A tryptophan is the most distinctive residue of this site on the DUF4351 domain-containing protein from Cupriavidus. It sits on a helix, with a run of leucines, valines and phenylalanines nearby and a few charged side chains among its neighbours.

Target sequence: MREPRLDNLVAAVFRFENATSEETLLDTVRWLRRRVADNPVLSNTFVRWLKDVGSPHRHAGLDFTNVHNLMEAEMSLSTNIARWKANYRLEGLQEGRLEGLQEGRQEGLQQGQAMMLRNMLAKRFGPLPAELETRLNGASAEQLQAWGERLLSAQHLADVFEA

Starting minibinder, 71 residues: SETLAEIYERSESSKFVIYIAFLIFEELRKQGASIEEAIEEAMEELVGDFPAEERRKVRRRLRRRVREALQ

Modelled complex:
């Protein structure tokens, strides 16, 4: 029995036009090339289509001006995406930095502590009100530690969060 | 999330489907297919697995586009 078809050519057009990442664009062109490899009518059709949709978006790496087949389109897109990623990463390193990595590490620790505390509170006192979920997500590591210590002796949920 | 059918019903995506169907029609005409053969083969290649109602809509729009091109 054949699988339901999720790989038709219209799906590829929708994926390409609605792509939010360069990887999706490349994957879609790669899929198209393989799908129509033995069909010159479709191959020529999709080369024309890529040239039409790529012309106004050259800045985003969609320059297919000198492409004559889908293999060349795939190679051109892959090269432009790799070059753009390298340039973007370099800019990120120059501006972002040790500060960004440090903040990301602290956010990860906070999120882990909040998740552990939430799970313990929910197991002991049942589902948490939405406002307490918000407080947990926004709390500092110090606040989370303090609430965790109060949980050890708390009789009721409010005992954890009272000053 | 939206299905492909829901995305297709939006005007911009449906315009591109008709455009691609017409490009397929043109390539088939260059290779000697009759007008009706080119229309039906373009339909089968591009939207052959669409629900019947959607295929009828695409065919109607493709025929209109072909008629306009022949004027």
């Amino acid at each position: 029995m054949r699988e339901p078809r999720l790989d038709n050519l219209v799906a590829a057009v929708f994926r390409f036009e609605n792509a939010t990442s360069e990887e999706t664009l490349l994957d879609t062109v790669r899929w198209l090339r393989r799908r129509v490899a033995d069909n010159p009518v479709l191959s020529n059709t999709f080369v024309r289509w890529l040239k039409d949709v790529g012309s106004p978006h050259r800045h985003a790496g969609l320059d297919f001006t000198n492409v004559h087949n889908l293999m060349e389109a795939e190679m051109s897109l892959s090269t432009n995406i790799a070059r753009w990623k390298a340039n973007y990463r370099l800019e990120g390193l120059q501006e972002g930095r040790l500060e960004g990595l440090q903040e990301g590490r602290q956010e990860g620790l906070q999120q882990g502590q909040a998740m552990m505390l939430r799970n313990m509170l929910a197991k002991r006192f049942g589902p948490l009100p939405a406002e307490l979920e918000t407080r947990l997500n926004g709390a500092s590591a110090e606040q989370l530690q303090a609430w965790g210590e109060r949980l050890l002796s708390a009789q009721h949920l409010a005992d954890v969060f009272e000053a | 999330s939206e299905t492909l059918a829901e995305i297709y019903e939006r005007s911009e995506s449906s315009k591109f489907v008709i455009y691609i169907a017409f490009l397929i029609f043109e390539e088939l005409r260059k290779q000697g297919a009759s007008i009706e053969e080119a229309i039906e083969e373009a339909m089968e290649e591009l939207v052959g697995d669409f629900p019947a109602e959607e295929r009828r809509k695409v065919r109607r729009r493709l025929r209109r586009r072909v008629r306009e091109a022949l004027q």

The tryptophan is target W49, and binder helix 2 meets it through Y19 and I20. The same helix runs from target V13 and E17 at one end to target V41, N44 and R48 at the other. Binder helix 3 and the following loop add contacts with target L42 and V10.

Each variant below is compared with its parent, the best design up to that point. All structures and outcomes reflect a computational model's judgement of the interface, and none is a measurement.

## Variant 1: E26Q/F50L

The pair E26Q/F50L is predicted to be damaging. In the parent, E26 on helix 2 forms a salt bridge with target R48, and the loop residue F50 rests against target V10. The variant cannot be placed reliably on the target, so there are no new contacts to interpret, and this comparison cannot separate the two mutations.

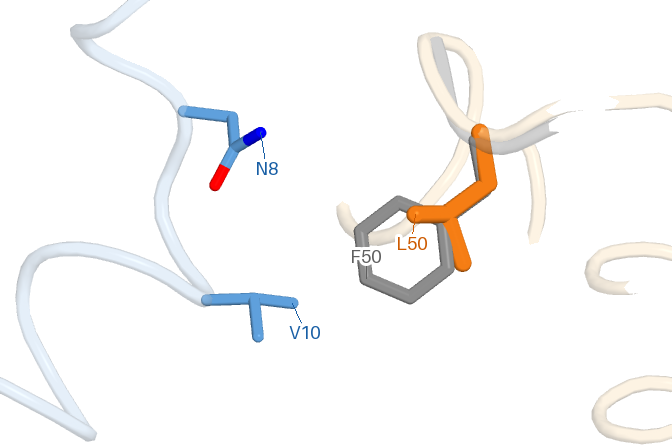
F50L near target N8 and V10, with the variant overlaid on the parent's pose; the old side chain is gray, the new one orange and target residues blue. The close-ups each come from a single predicted structure, whose polar contacts are dashed; a bond that most other predictions lack is treated as absent in the text.

## Variant 2: F16L/E27I

With F16L/E27I, computed binding goes down. The positions lie toward opposite ends of helix 2, where F16 contacts target V13 and E17, and E27 lies against target V41 and N44. The model finds no convincing arrangement for this complex, and either mutation could be responsible.

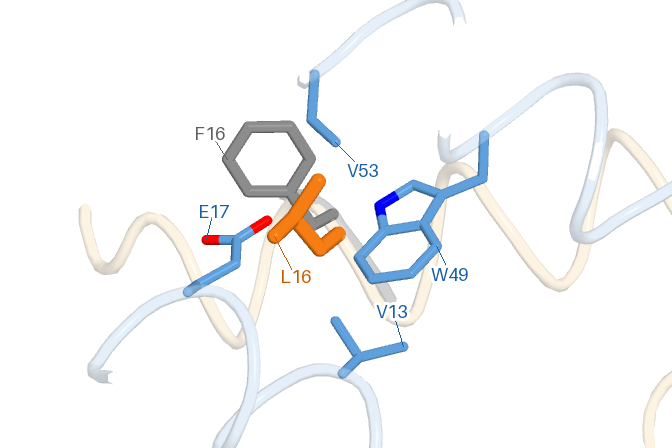
F16L overlaid on the parent's pose, with target V13, E17, W49 and V53.

## Variant 3: E45M

E45M, on helix 3, is predicted to be strongly advantageous. The glutamate lies against target L42, while the methionine reaches both V41 and L42 of the target as the binder settles into a shifted position. A plausible reading is that this nonpolar patch prefers an uncharged neighbour, since shielding a carboxylate from water is costly. E45M is carried forward.

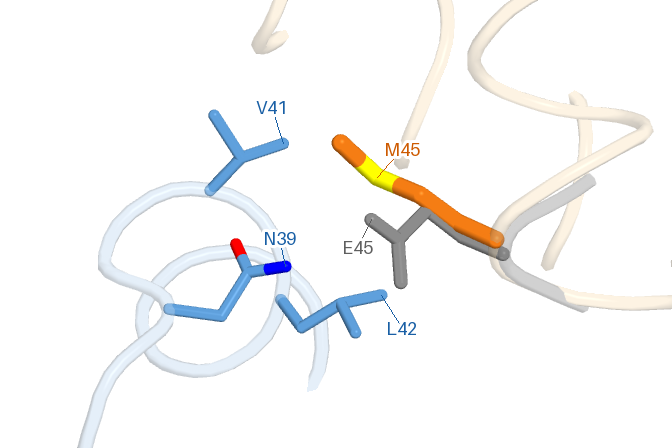
E45M beside target N39, V41 and L42, with the old binder overlaid on the new pose.

## Variant 4: E27Q

E27Q is predicted to diminish binding. In this parent E27 sits against target N44, whereas the glutamine only grazes target V41, N44 and T45, and the binder moves. The two side chains are nearly the same size, which suggests that the charge matters here, perhaps because target R48 is close.

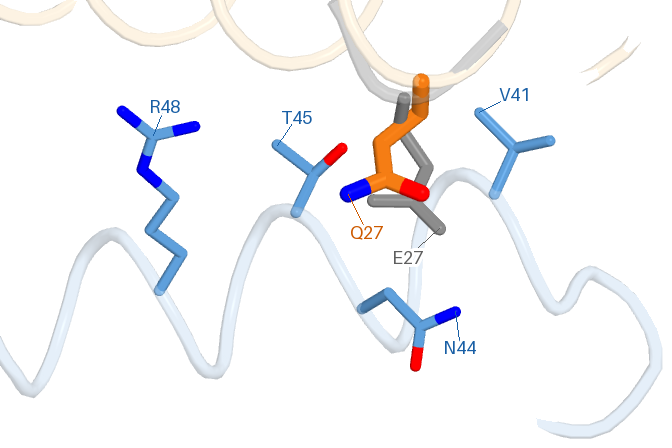
E27Q with target V41, N44, T45 and R48.

## Variant 5: E2M

E2M is predicted to be harmless, with no real gain. Position 2 is in the binder's N-terminal loop, and neither side chain keeps a consistent contact with the target, although the pose changes. The parent retains E2.

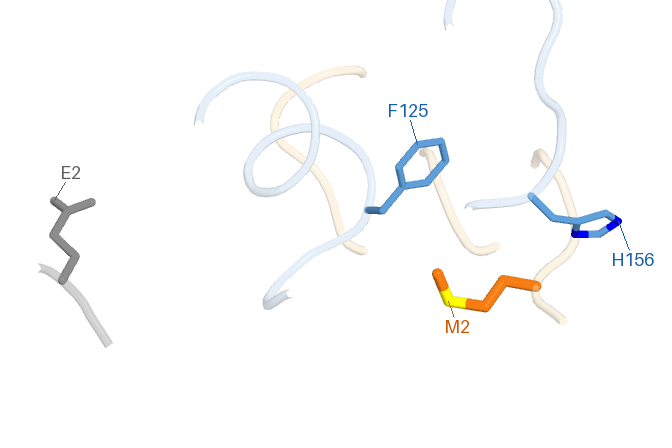
E2M with target F125 and H156, the old binder overlaid on the new pose.

## Variant 6: V17M

Computed binding drops with V17M. The valine on helix 2 rests on target V10, but the methionine finds no lasting partner. As the binder shifts, I20 also loses target F46 and L46 loses target L9. The longer side chain probably fits poorly in a space suited to valine and disturbs the surrounding hydrophobic packing.

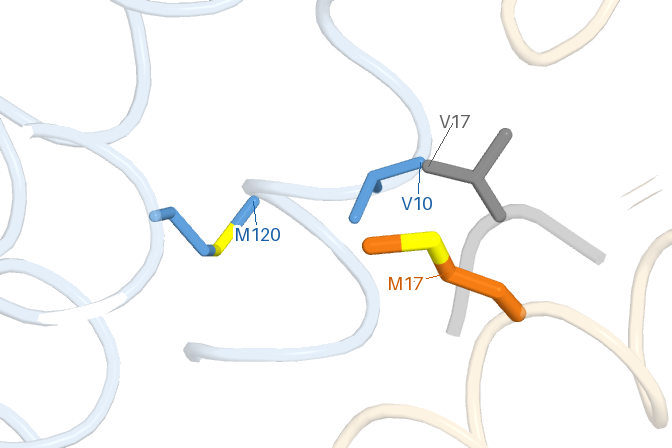
V17M with target V10 and M120.

## Variant 7: E27V

E27V is predicted to be severely damaging. It removes the glutamate that contacts target N44, and the variant has no dependable docked structure. Valine is short, uncharged and less favourable in a helix, any of which might contribute. Together with E27Q, this points to a preference for glutamate.

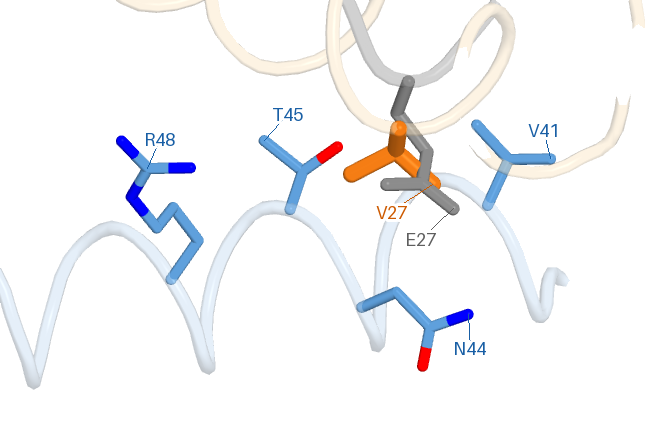
E27V among target V41, N44, T45 and R48.

## Variant 8: F16T

F16T is predicted to boost binding. In the parent, the phenylalanine contacts only target E17. In the adjusted pose, threonine fits against target V13, E17 and W49 and forms a hydrogen bond to E17. A small side chain with a hydroxyl is likely a better partner for that carboxylate than an aromatic ring is. The parent is now F16T/E45M.

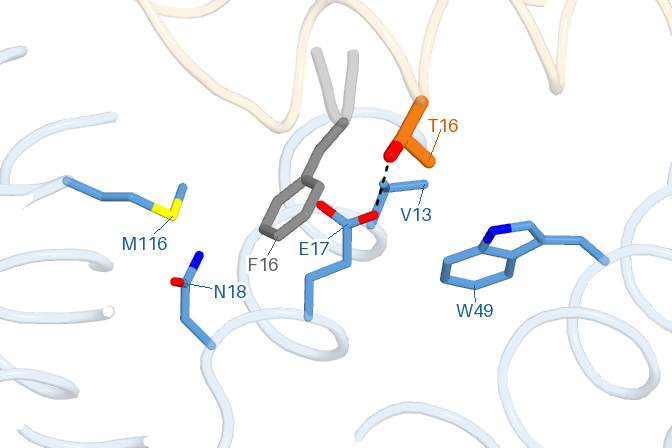
F16T with target V13, E17, N18, W49 and M116.

## Variant 9: Y19K

Y19K is predicted to be tolerated, leaving binding about level. The tyrosine on helix 2 lies against target W49 and D52 and hydrogen bonds to D52, while the lysine holds no stable contact. The binder repositions and V17 picks up target F14, which may offset the loss. Y19 stays in the parent, though it seems less essential than its contacts suggest.

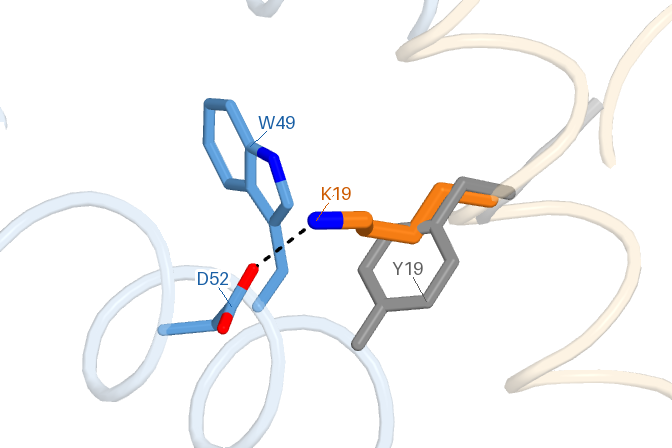
Y19K beside target W49 and D52.

## Variant 10: T3D/S13Y

T3D/S13Y leaves computed binding essentially unchanged. Loop position 3 has no regular target partner before or after. On helix 1, S13 hydrogen bonds to target E17, and the tyrosine gives this up without a replacement. The pose also shifts, and T16 loses target V13. The contacts do not explain why these losses cost so little, and neither mutation is kept.

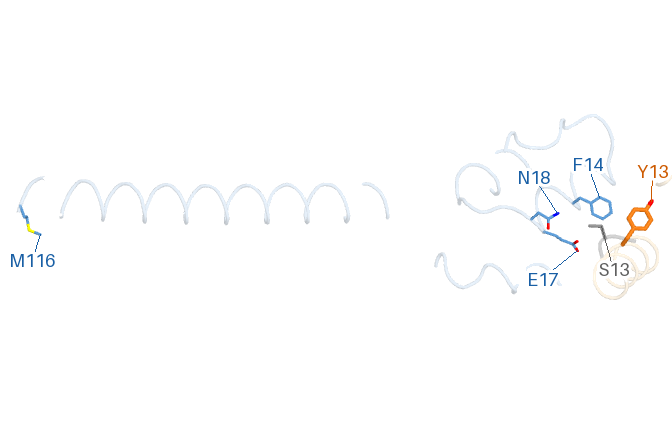
S13Y with target F14, E17, N18 and M116.

## Variant 11: E26Q

On its own, E26Q is predicted to be harmless. The salt bridge with target R48 becomes a hydrogen bond in a shifted pose, so a neutral polar partner appears sufficient. This casts suspicion on F50L in variant 1, although that comparison has a different parent. With no gain, E26 remains.

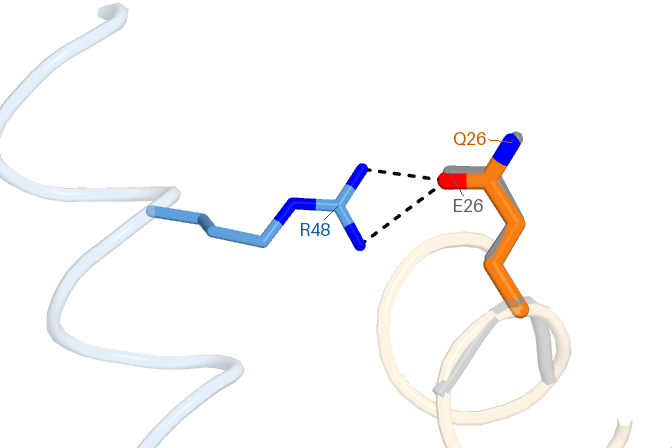
E26Q next to target R48.

## Variant 12: E2V/E54V

Computed binding goes up with E2V/E54V. V2 only brushes target L6, and position 54, on helix 4, has no persistent target contact in either form. The new packing appears elsewhere as the binder shifts: I7 meets target A11, while R10 and S14 meet target F14.

The benefit may therefore be indirect, through closer engagement of helix 1 and the loop after it, and it cannot be assigned to either mutation alone. Both are kept, making the parent E2V/F16T/E45M/E54V.

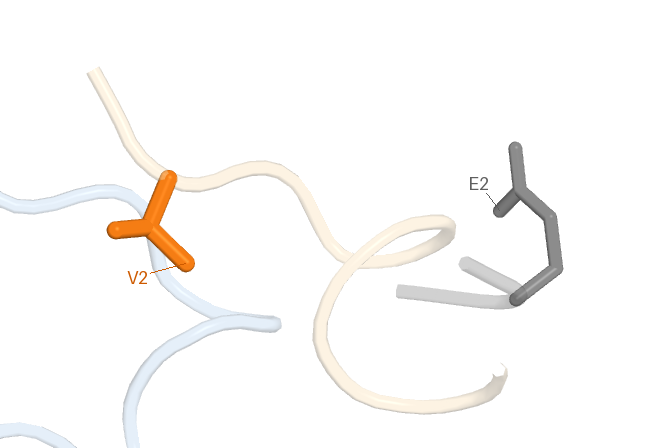
E2V with the old binder overlaid on the new pose and no target residue near enough to draw.

## Variant 13: L28F/F50Q

L28F/F50Q is predicted to be very harmful. Position 28 on helix 2 still contacts target V41, while position 50 keeps target V10 but loses target N8. M45 gains target N39, but I7, V17 and E27 lose their packing against target A11, F14 and N44, respectively. Extra bulk at 28 or a polar group beside target V10 could each unsettle the interface, and the pair does not reveal which matters more.

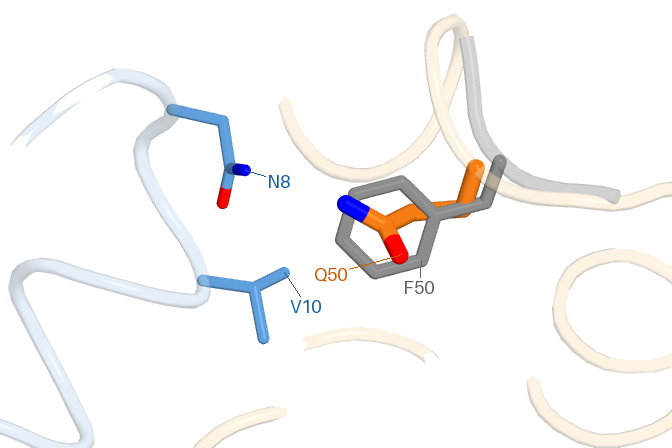
F50Q with target N8 and V10.

## Variant 14: M45Q

M45Q is predicted to be tolerated. Methionine covers target V41 and L42; glutamine keeps the L42 contact and hydrogen bonds to target N39. Since a polar amide does about as well as methionine, the large gain from E45M probably owes more to removing the negative charge than to adding hydrophobic surface. The parent keeps M45.

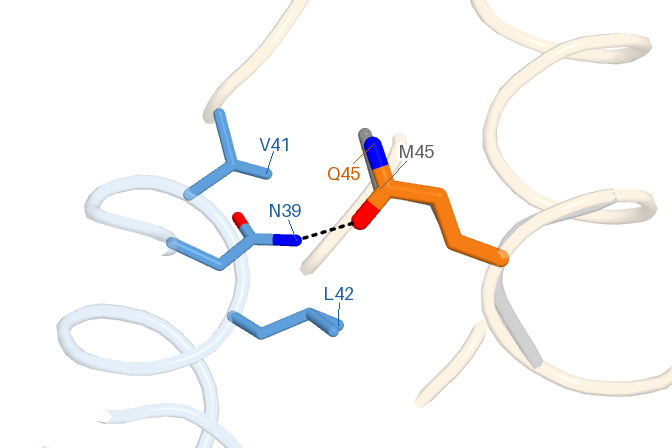
M45Q near target N39, V41 and L42, with the old binder overlaid on the new pose.

## Variant 15: E26R

The charge reversal E26R makes little difference to computed binding. The arginine has no settled target contact, and the salt bridges from both E26 and E27 to target R48 disappear. Binder K30 also ceases to sit near that arginine, so relief of repulsion may compensate. The mutation is not kept. It also suggests that the preference for E27 involves more than its salt bridge.

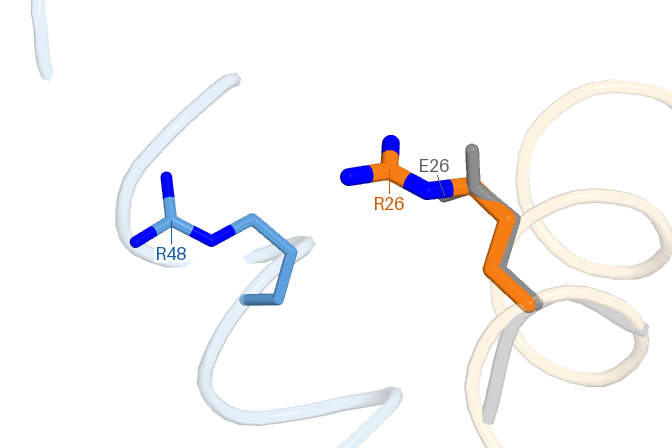
E26R with target R48.

## Variant 16: T16L

T16L is predicted to be harmful. Leucine contacts target V13 and E17, but lacks threonine's hydrogen bond to E17 and its contact with target W49. Binder S1 and L4 gain target R5 and N8, while I7, S14 and F50 lose target A11, F14 and N8, respectively. Threonine now ranks above both phenylalanine and leucine, consistent with a need for small size, a hydroxyl or both.

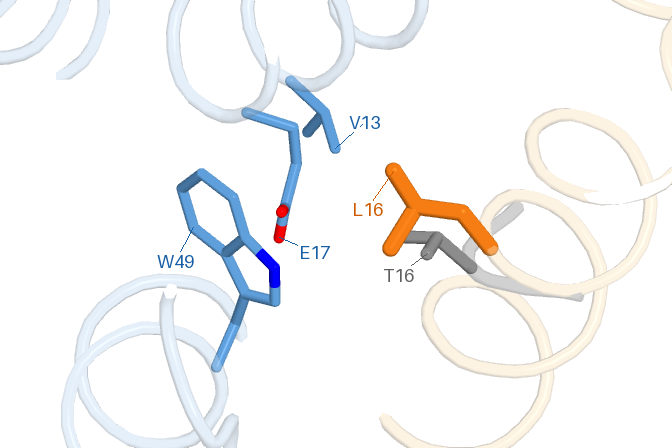
T16L with target V13, E17 and W49.

## Variant 17: L46A

Computed binding falls sharply with L46A. The leucine on helix 3 nestles against target L9 and V10, whereas alanine scarcely reaches target N8 and V10. The losses spread, with S14, T16 and I20 parting from target F14, W49 and F46, respectively. L46 likely acts as a hydrophobic anchor that also helps hold helix 2 in place.

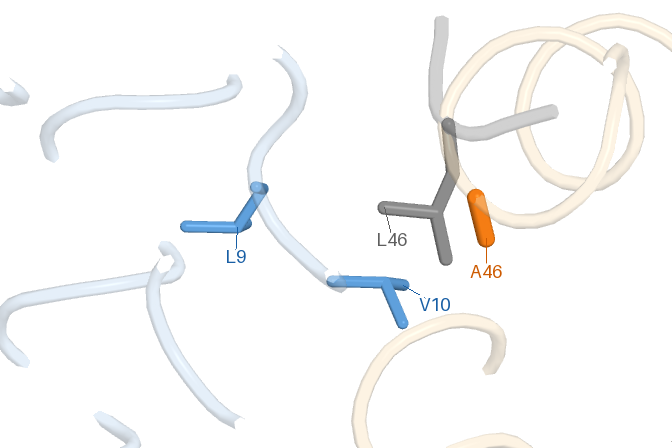
L46A beside target L9 and V10.

## What the predictions favor

The best design is variant 12, E2V/F16T/E45M/E54V, which is predicted to bind far better than the start and has a confidently modelled interface.

Final sequence: SVTLAEIYERSESSKTVIYIAFLIFEELRKQGASIEEAIEEAMEMLVGDFPAEVRRKVRRRLRRRVREALQ

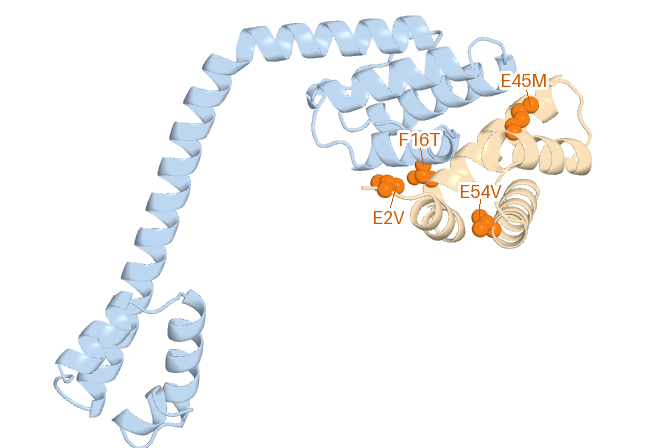
The final complex, with the target pale blue, the binder pale orange and the side chains that differ from the start as orange spheres.

The predictions favor a closely fitted hydrophobic core. The clearest cases are a compact valine at binder position 17 against target V10 and F14, and a full-sized leucine at 46 against target L9 and V10. Binder I20, L23 and I24 cover the target helix bearing W49, and L4 and I7 extend the interface along helix 1, though none of these is varied here. L28 and F50 are best retained, with the caveat that the evidence comes from paired mutations.

Around that core, the model prefers a small hydrogen bond donor such as threonine at 16, facing target E17, and glutamate at 27, beside target N44 and R48. Position 45 does well with an uncharged methionine or glutamine against target L42. Positions 19 and 26 are more permissive, despite their attractive polar contacts.

The changes to avoid, on these predictions, are lengthening 17, truncating 46, placing a large hydrophobic residue at 16, replacing E27 with glutamine or valine, and putting a negative charge at 45.